# Redesigning an antibody Fv against a helix-turn-helix regulator

The target is a helix-turn-helix transcriptional regulator from Azospirillaceae, possibly just one domain of it.

Target sequence: MTVTLTFREAECLRLLAEGEGVKHIAFELGIKPKSVDAYLLRARRKLGAKTSTHAVAVAMSMGLLKP

Starting Fv, with the heavy (HC) and light (LC) chains each numbered sequentially: VH: QVQLVQSGAEVKKPGSSVKVSCKASGYTFTSHQINWVRQAPGQGLEWMGRILPDSGAADYNGKFKGRVTITADKSTSTAYMELSSLRSEDTAVYYCARLYDPDYYFDYWGQGTLVTVSS VL: DIVMTQTPLSLPVTPGEPASISCRSSKSLVVLIGVTALYWYLQKPGQSPQLLIYQVSNRASGVPDRFSGSGSGTDFTLKISRVEAEDVGVYYCAQAYSKPYTFGGGTKVEIK

Computed backbone of the complex, before any changes:
């Protein structure tokens, strides 16, 4: 199954992988923390992950993210 | 139908200020950012800044050196852009645009407001 | 600020023939592999700009398939396979990678 993240899903996931918390991601992107949570939820569902932390690991294994 | 309707054309003198309005309809006003982009005659597009109408938070292009203030009134679903200390090079058409956040593009634009700065 | 350089500035075309517009960014626009913050807008005469292509190659709703985008990193191309009279206007590339968001200088496509 091919995974296609939206722009915001990709940004939220990358910043999370860089160690940013949800509130800091929200501030950087100019969106609400609830929106960050929603984008991360959509990203982890597309990746077949149960948590956002798991989603980062899956994205790295798929080559979408680099360490 | 999503619609962004801007205030009418203005003629201003150097040193004065202008405040352009952008009234949104057809969607929940607080659900999308409003961005402002200008276009001088015969020139390209220039991003000025944006506002998050729900919180009132705004970000600006530093090129304008604090001359731009962007605000929103939730009760009237209207965004405003005020440009102060006007110069002749500020003569332009000013657009408001709604951001489609997931893929981060401007999906609806106002009709534009011509601001002419002349002595 | 990320500089967006478009060429050509003016592109007179014969109807039915292809057109190609180049856009180069001063920095990579890659957010994540498969997601690149490069956009194309069209401003038809007397109109506000409208979205054509988002994230390099995705056509916006209602955009004909004669429009295609390609590129990677810092080099991008918009192609029109067969130009029609309704395609006249000024084409802008834009980046949304970092603030301030910036546009290319524009390419005016006109019928010769």

Every structure and binding outcome here comes from prediction, and none has been measured.

## Step 1: LC I33S/V35G

With LC I33S/V35G, the modelled interface deteriorates relative to the starting design. Both positions are in CDR-L1, where I33 rests against target L64 and shares a backbone hydrogen bond with it, while V35 covers target F7 and A10. Serine and glycine offer much less nonpolar surface, a plausible cause, although the variant cannot be placed reliably.

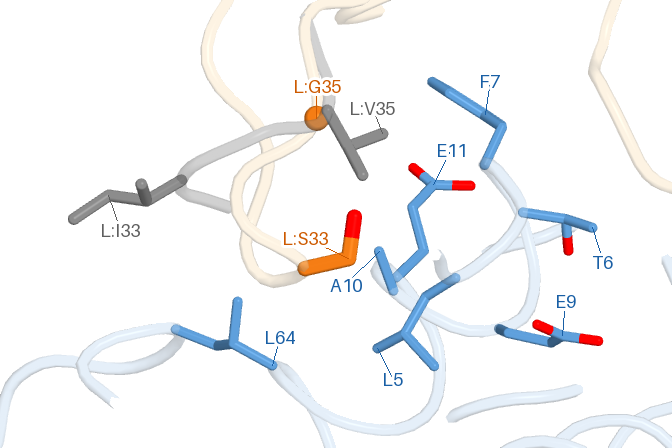
LC I33S/V35G laid onto the earlier pose near target F7, A10 and L64, with old side chains gray, new ones orange and target residues blue. Only one of the repeated predictions is pictured each time, with dashes for its possible hydrogen bonds; the text counts only contacts that most of the models share.

## Step 2: HC D54K, LC I33M

HC D54K with LC I33M leaves computed binding about level, and the starting design stays. D54 in CDR-H2 forms a salt bridge with target K32, which lysine cannot do, while methionine keeps LC 33 hydrophobic. The binding geometry is uncertain, so this is only weak evidence that the salt bridge is dispensable.

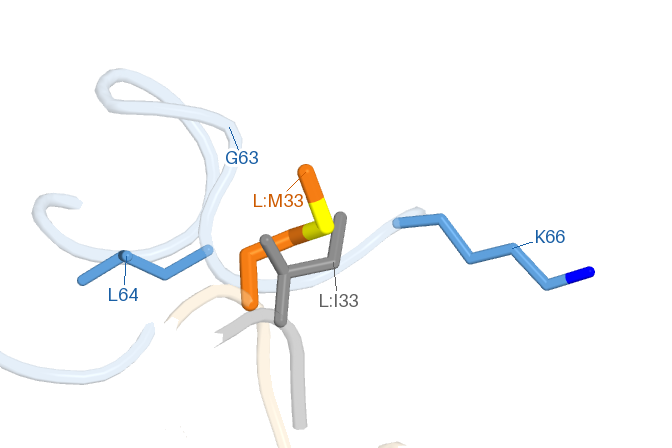
LC I33M with target G63, L64 and K66.

## Step 3: HC D103Q, LC Q55I

Computed binding goes up sharply with HC D103Q and LC Q55I, making this the best design so far. In CDR-H3, D103 only grazes target T6 and F7, whereas glutamine lies against T6 and hydrogen-bonds to the F7 backbone. In CDR-L2, isoleucine turns a marginal contact with F7 into hydrophobic packing, which suits an aromatic ring. Either replacement could account for the gain, and both are carried forward.

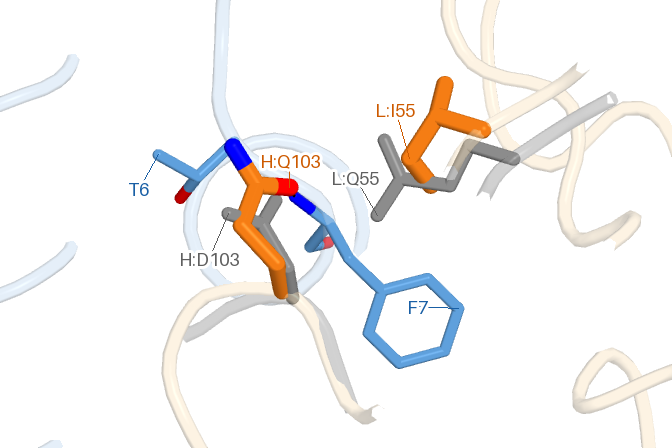
HC D103Q and LC Q55I with target T6 and F7.

## Step 4: HC P102E, LC I55Q

HC P102E together with the reversion LC I55Q is predicted to be damaging. P102 in CDR-H3 makes backbone hydrogen bonds with target T6, F7 and R8. Glutamate keeps the one to R8 and adds a salt bridge to target R42, but sits near the like-charged target E9. Meanwhile, LC Q55 loses the packing against F7. These costs seem to outweigh the new ion pair.

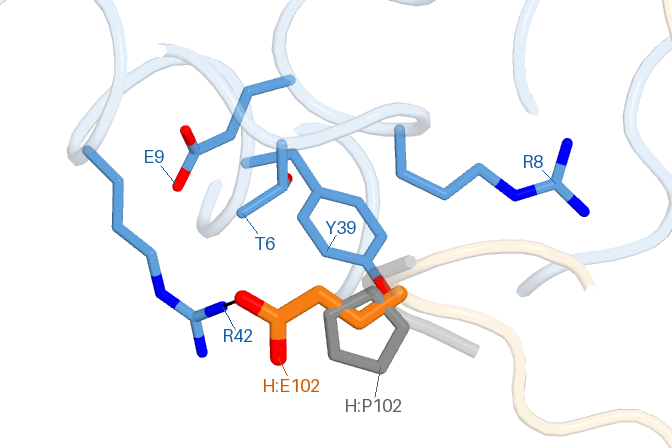
HC P102E with target T6, R8, E9, Y39 and R42.

## Step 5: HC D101F, LC I33V

The modelled interface deteriorates badly under HC D101F and LC I33V. D101 in CDR-H3 forms a salt bridge with target R8 and a hydrogen bond with target Y39, and a phenyl ring can supply neither. Valine also shortens the LC side chain that meets target L64. The polar loss looks more serious, but no dependable pose emerges to confirm it.

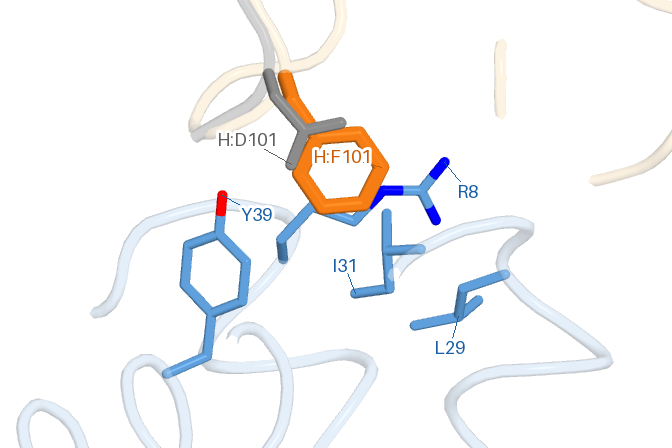
HC D101F with target R8, L29, I31 and Y39.

## Step 6: HC D54W, LC A96F

HC D54W with LC A96F is predicted to be tolerated, without an advantage that would keep it. Tryptophan trades the salt bridge for packing against target K32, whose long aliphatic stem can accommodate a ring. In CDR-L3, F96 only skims target F7, just as alanine does, while LC V35 gains contact with F7. Charge pairing at HC 54 appears optional.

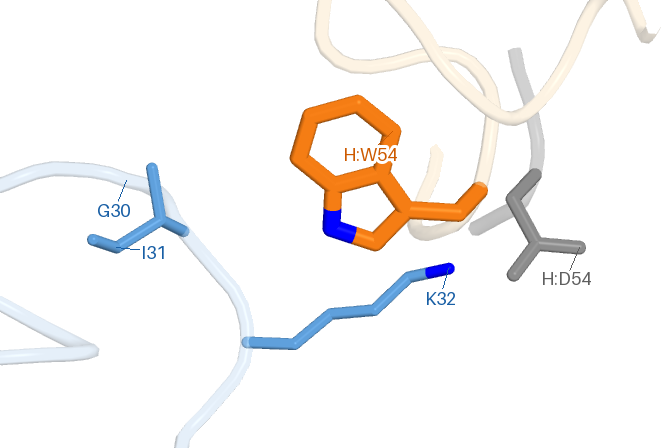
HC D54W with target G30, I31 and K32.

## Step 7: HC D101F, LC L32D

Computed binding goes down steeply for HC D101F with LC L32D. Phenylalanine again removes the polar partner of target R8 and Y39. L32 in CDR-L1 nestles among target A10, R14, L64 and L65, mostly nonpolar surroundings in which a carboxylate would be costly to bury. Either could be responsible, since the model settles on no clear arrangement.

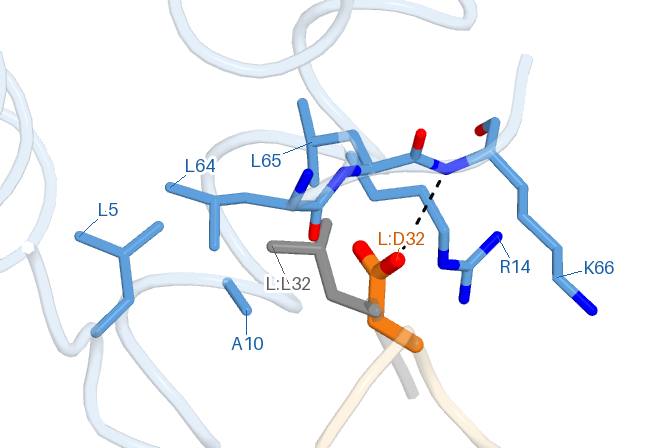
LC L32D with target L5, A10, R14, L64 and L65.

## Step 8: HC D101S, LC L32M

Pairing HC D101S with LC L32M makes little difference to computed binding, and neither is retained. Serine gives up the salt bridge but hydrogen-bonds to target R8 and Y39, suggesting that a small polar group can serve here. Methionine keeps target A10, L64 and L65, and reaches L5 and L13 in place of R14. Elsewhere, HC Q33 and L52 gain contacts along target L29 to I31, and LC V35 loses target L5, so gains may be masking losses.

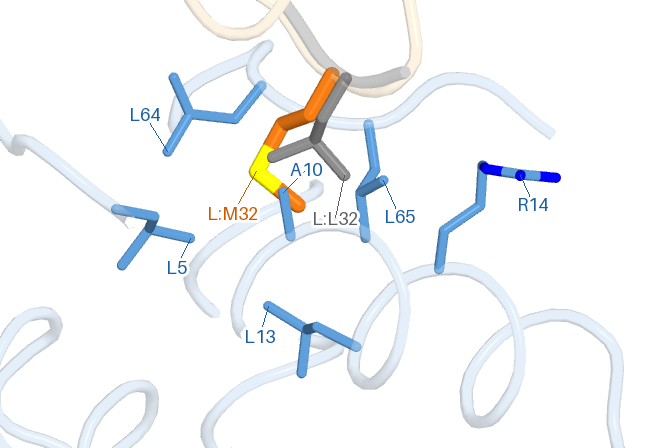
LC L32M with target L5, A10, L13, L64 and L65.

## Step 9: HC Q103D, LC I33P

HC Q103D with LC I33P is predicted to be severely damaging. The restored aspartate keeps glutamine's contacts with target T6 and F7 in this model. Proline still touches target L64, but the backbone hydrogen bond disappears, consistent with its lack of an amide hydrogen. Neighbouring LC L32 loses L64 too. Despite some new contacts elsewhere, this points toward a disturbed CDR-L1, though the aspartate may contribute.

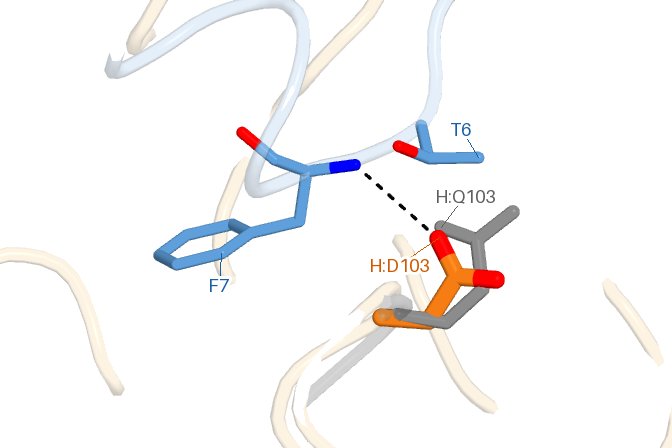
HC Q103D with target T6 and F7.

## Step 10: HC Q103H, LC A96L

A large drop in computed binding follows HC Q103H with LC A96L. Histidine puts a rigid ring where flexible glutamine meets target T6 and the F7 backbone, and leucine enlarges a residue at the edge of F7. The pose is unresolved. Since the larger LC F96 is tolerated in step 6, bulk at that position is not a sufficient explanation.

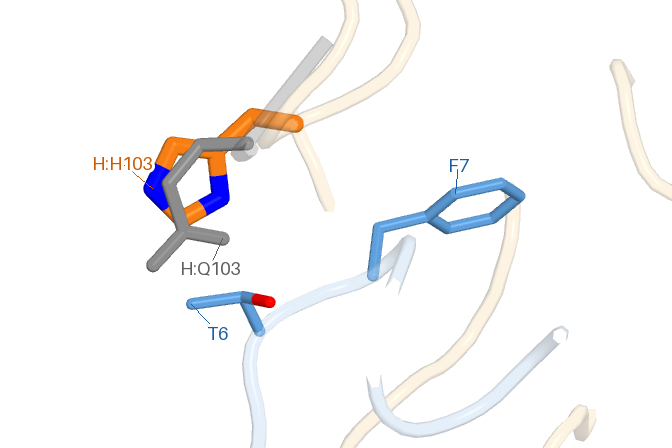
HC Q103H with target T6 and F7.

## Step 11: HC D101M, LC A37K

With HC D101M and LC A37K, the modelled interface deteriorates greatly. Methionine cannot reproduce aspartate's polar bonds to target R8 and Y39. Lysine brings length and charge to CDR-L1 where a small alanine sits against target F7. Both look like chemical mismatches, but there is no trustworthy geometry to tell them apart.

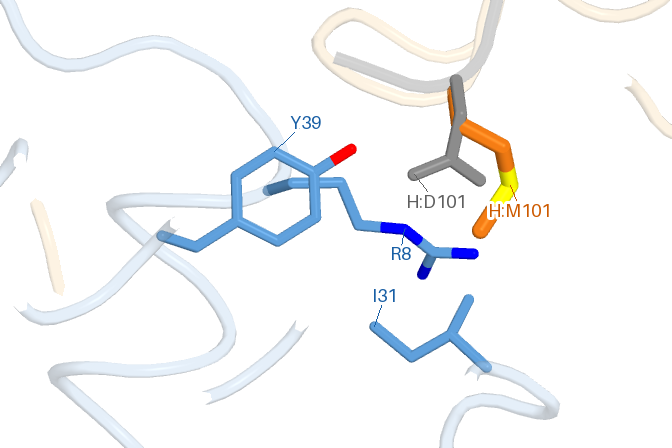
HC D101M laid onto the earlier pose, with target R8, I31 and Y39.

## Step 12: HC D54Q/D101W

HC D54Q/D101W sends computed binding far down, and the complex is poorly defined. The pair removes the acidic partners of both target K32 and R8. Other replacements at HC 54 are tolerated, so suspicion falls on tryptophan. Phenylalanine, methionine and tryptophan at HC 101 all accompany large losses, though none is tried alone.

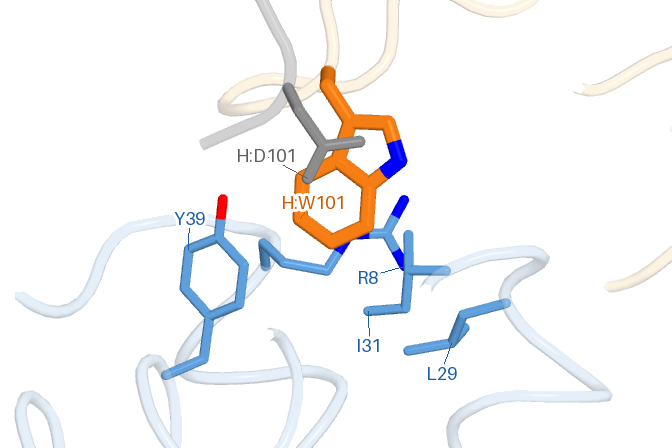
HC D101W with target R8, L29, I31 and Y39.

## Step 13: HC A57S, LC V31I

HC A57S with LC V31I is predicted to be advantageous, and both enter the best design so far. HC 57 in CDR-H2 has no lasting target contact as either residue. In CDR-L1, isoleucine meets the same target F7, A10 and E11 as valine, with one more carbon. LC L32 also gains target L5, and LC A96 gains F7. A snugger light-chain fit is a reasonable inference, but an indirect effect of serine remains possible.

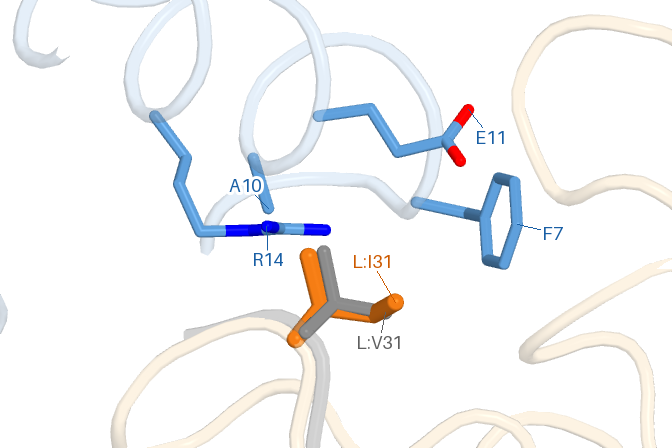
LC V31I with target F7, A10, E11 and R14.

## Step 14: LC L32F/Y39Q

The modelled interface improves with LC L32F/Y39Q, so both are carried forward. Phenylalanine keeps leucine's contacts with target L5, A10, L64 and L65 and extends to L13, apparently filling this hydrophobic pocket better. LC Y39 only brushes target F7, and glutamine makes no persistent contact. HC Q33 gains hydrogen bonds to the backbone of target L29 and G30, while HC P102 loses contact with target Y39. Methionine also reaches L13 in step 8 without a net gain, so that contact alone may not explain the result.

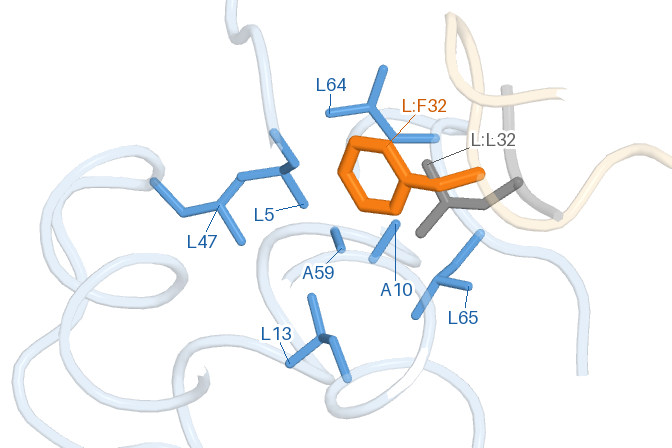
LC L32F with target L5, A10, L13, L47, A59, L64 and L65.

## Step 15: HC P102E, LC I55Q

On this updated background, HC P102E with LC I55Q again brings computed binding down. Glutamate now preserves the backbone bonds to target F7 and R8, and contacts target T6, Y39 and R42. What recurs from step 4 is its closeness to target E9 and the loss of LC 55 packing against F7, making these the likelier liabilities.

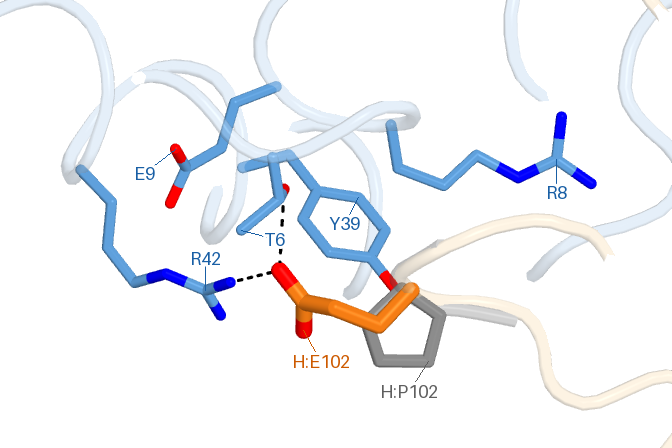
HC P102E with target T6, R8, E9, Y39 and R42.

## Step 16: LC I55F/Y97P

LC I55F/Y97P is predicted to be highly damaging. Phenylalanine may be too bulky for the space isoleucine occupies beside target F7. Proline removes the tyrosine ring that lies against target R14 and could reshape CDR-L3. Both explanations are tentative because the variant has no convincing placement.

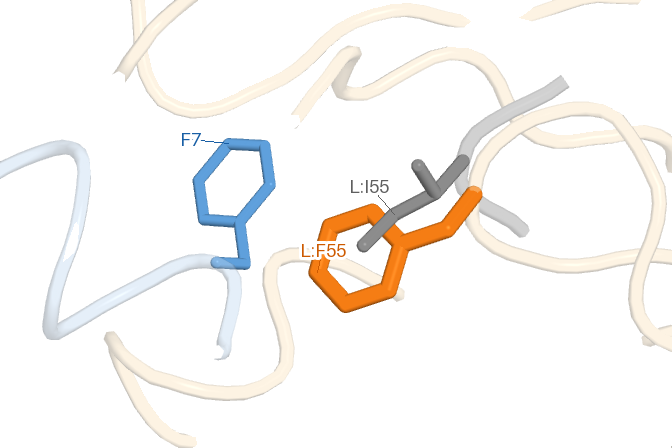
LC I55F laid onto the earlier pose beside target F7.

## Step 17: HC D54S, LC I31F

Under HC D54S and LC I31F, the modelled interface deteriorates substantially. Serine loses the salt bridge and nearly all contact with target K32. Phenylalanine retains target F7 and R14 but exchanges A10 for E11, as though the ring cannot sit as close to the helix as isoleucine. New hydrogen bonds from HC R50 to the backbone of target E28 and L29 do not compensate.

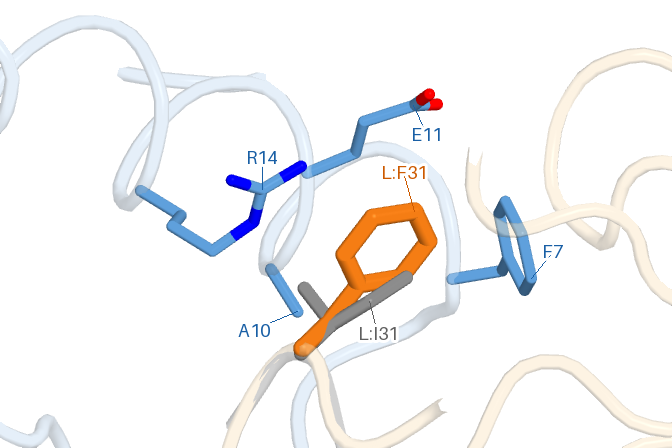
LC I31F with target F7, A10, E11 and R14.

## Step 18: HC L52F, LC I31R

Computed binding goes down heavily with HC L52F and LC I31R. L52 in CDR-H2 fits against target G30 and I31, where a ring could be crowded. Arginine replaces the compact hydrophobe at LC 31 with a long cation next to target R14. Crowding and repulsion are both plausible, but the pose is too uncertain to show either.

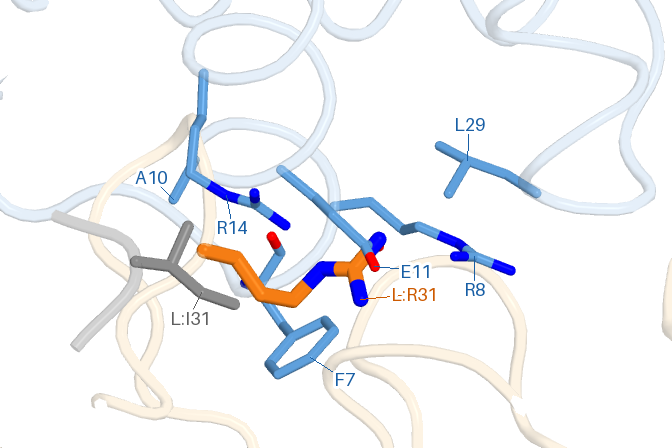
LC I31R laid onto the earlier pose, with target F7, A10, E11 and R14.

## What the target wants from a binder

The best design overall comes from step 14 and carries HC A57S/D103Q and LC V31I/L32F/Y39Q/Q55I. Its predicted binding is far better than the starting design's, and its interface is modelled with confidence.

Final Fv: VH: QVQLVQSGAEVKKPGSSVKVSCKASGYTFTSHQINWVRQAPGQGLEWMGRILPDSGSADYNGKFKGRVTITADKSTSTAYMELSSLRSEDTAVYYCARLYDPQYYFDYWGQGTLVTVSS VL: DIVMTQTPLSLPVTPGEPASISCRSSKSLVIFIGVTALQWYLQKPGQSPQLLIYIVSNRASGVPDRFSGSGSGTDFTLKISRVEAEDVGVYYCAQAYSKPYTFGGGTKVEIK

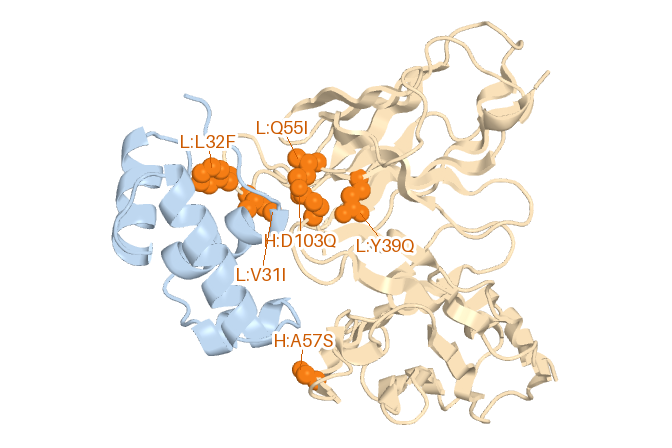
The final complex, with the target pale blue, the binder pale orange and side chains that differ from the start as orange spheres.

The predictions favor a close hydrophobic fit around target F7, supplied by LC I31, V35, A37, I55 and A96 together with HC Y104. Isoleucine suits LC 31 and 55, while the pocket formed by target L5, A10, L13, L64 and L65 accepts the larger LC F32. Beside it, LC 33 is best left nonpolar and able to bond to the L64 backbone.

In CDR-H3, the models favor a small polar residue at HC 101 for target R8 and Y39, followed by P102 and Q103 along target T6 to R8. HC Q33 and L52 hold the region around target G30. HC 54 appears more permissive, with either aspartate or tryptophan meeting target K32.

The features to avoid are large hydrophobes at HC 101, an acid at HC 102 near target E9, charges at LC 31, 32 or 37, rings at LC 31 or 55, proline at LC 33 or 97, and shrinking LC 33 and 35 together. Each is seen only alongside another replacement, so these are tendencies in the predictions, with individual effects still unresolved.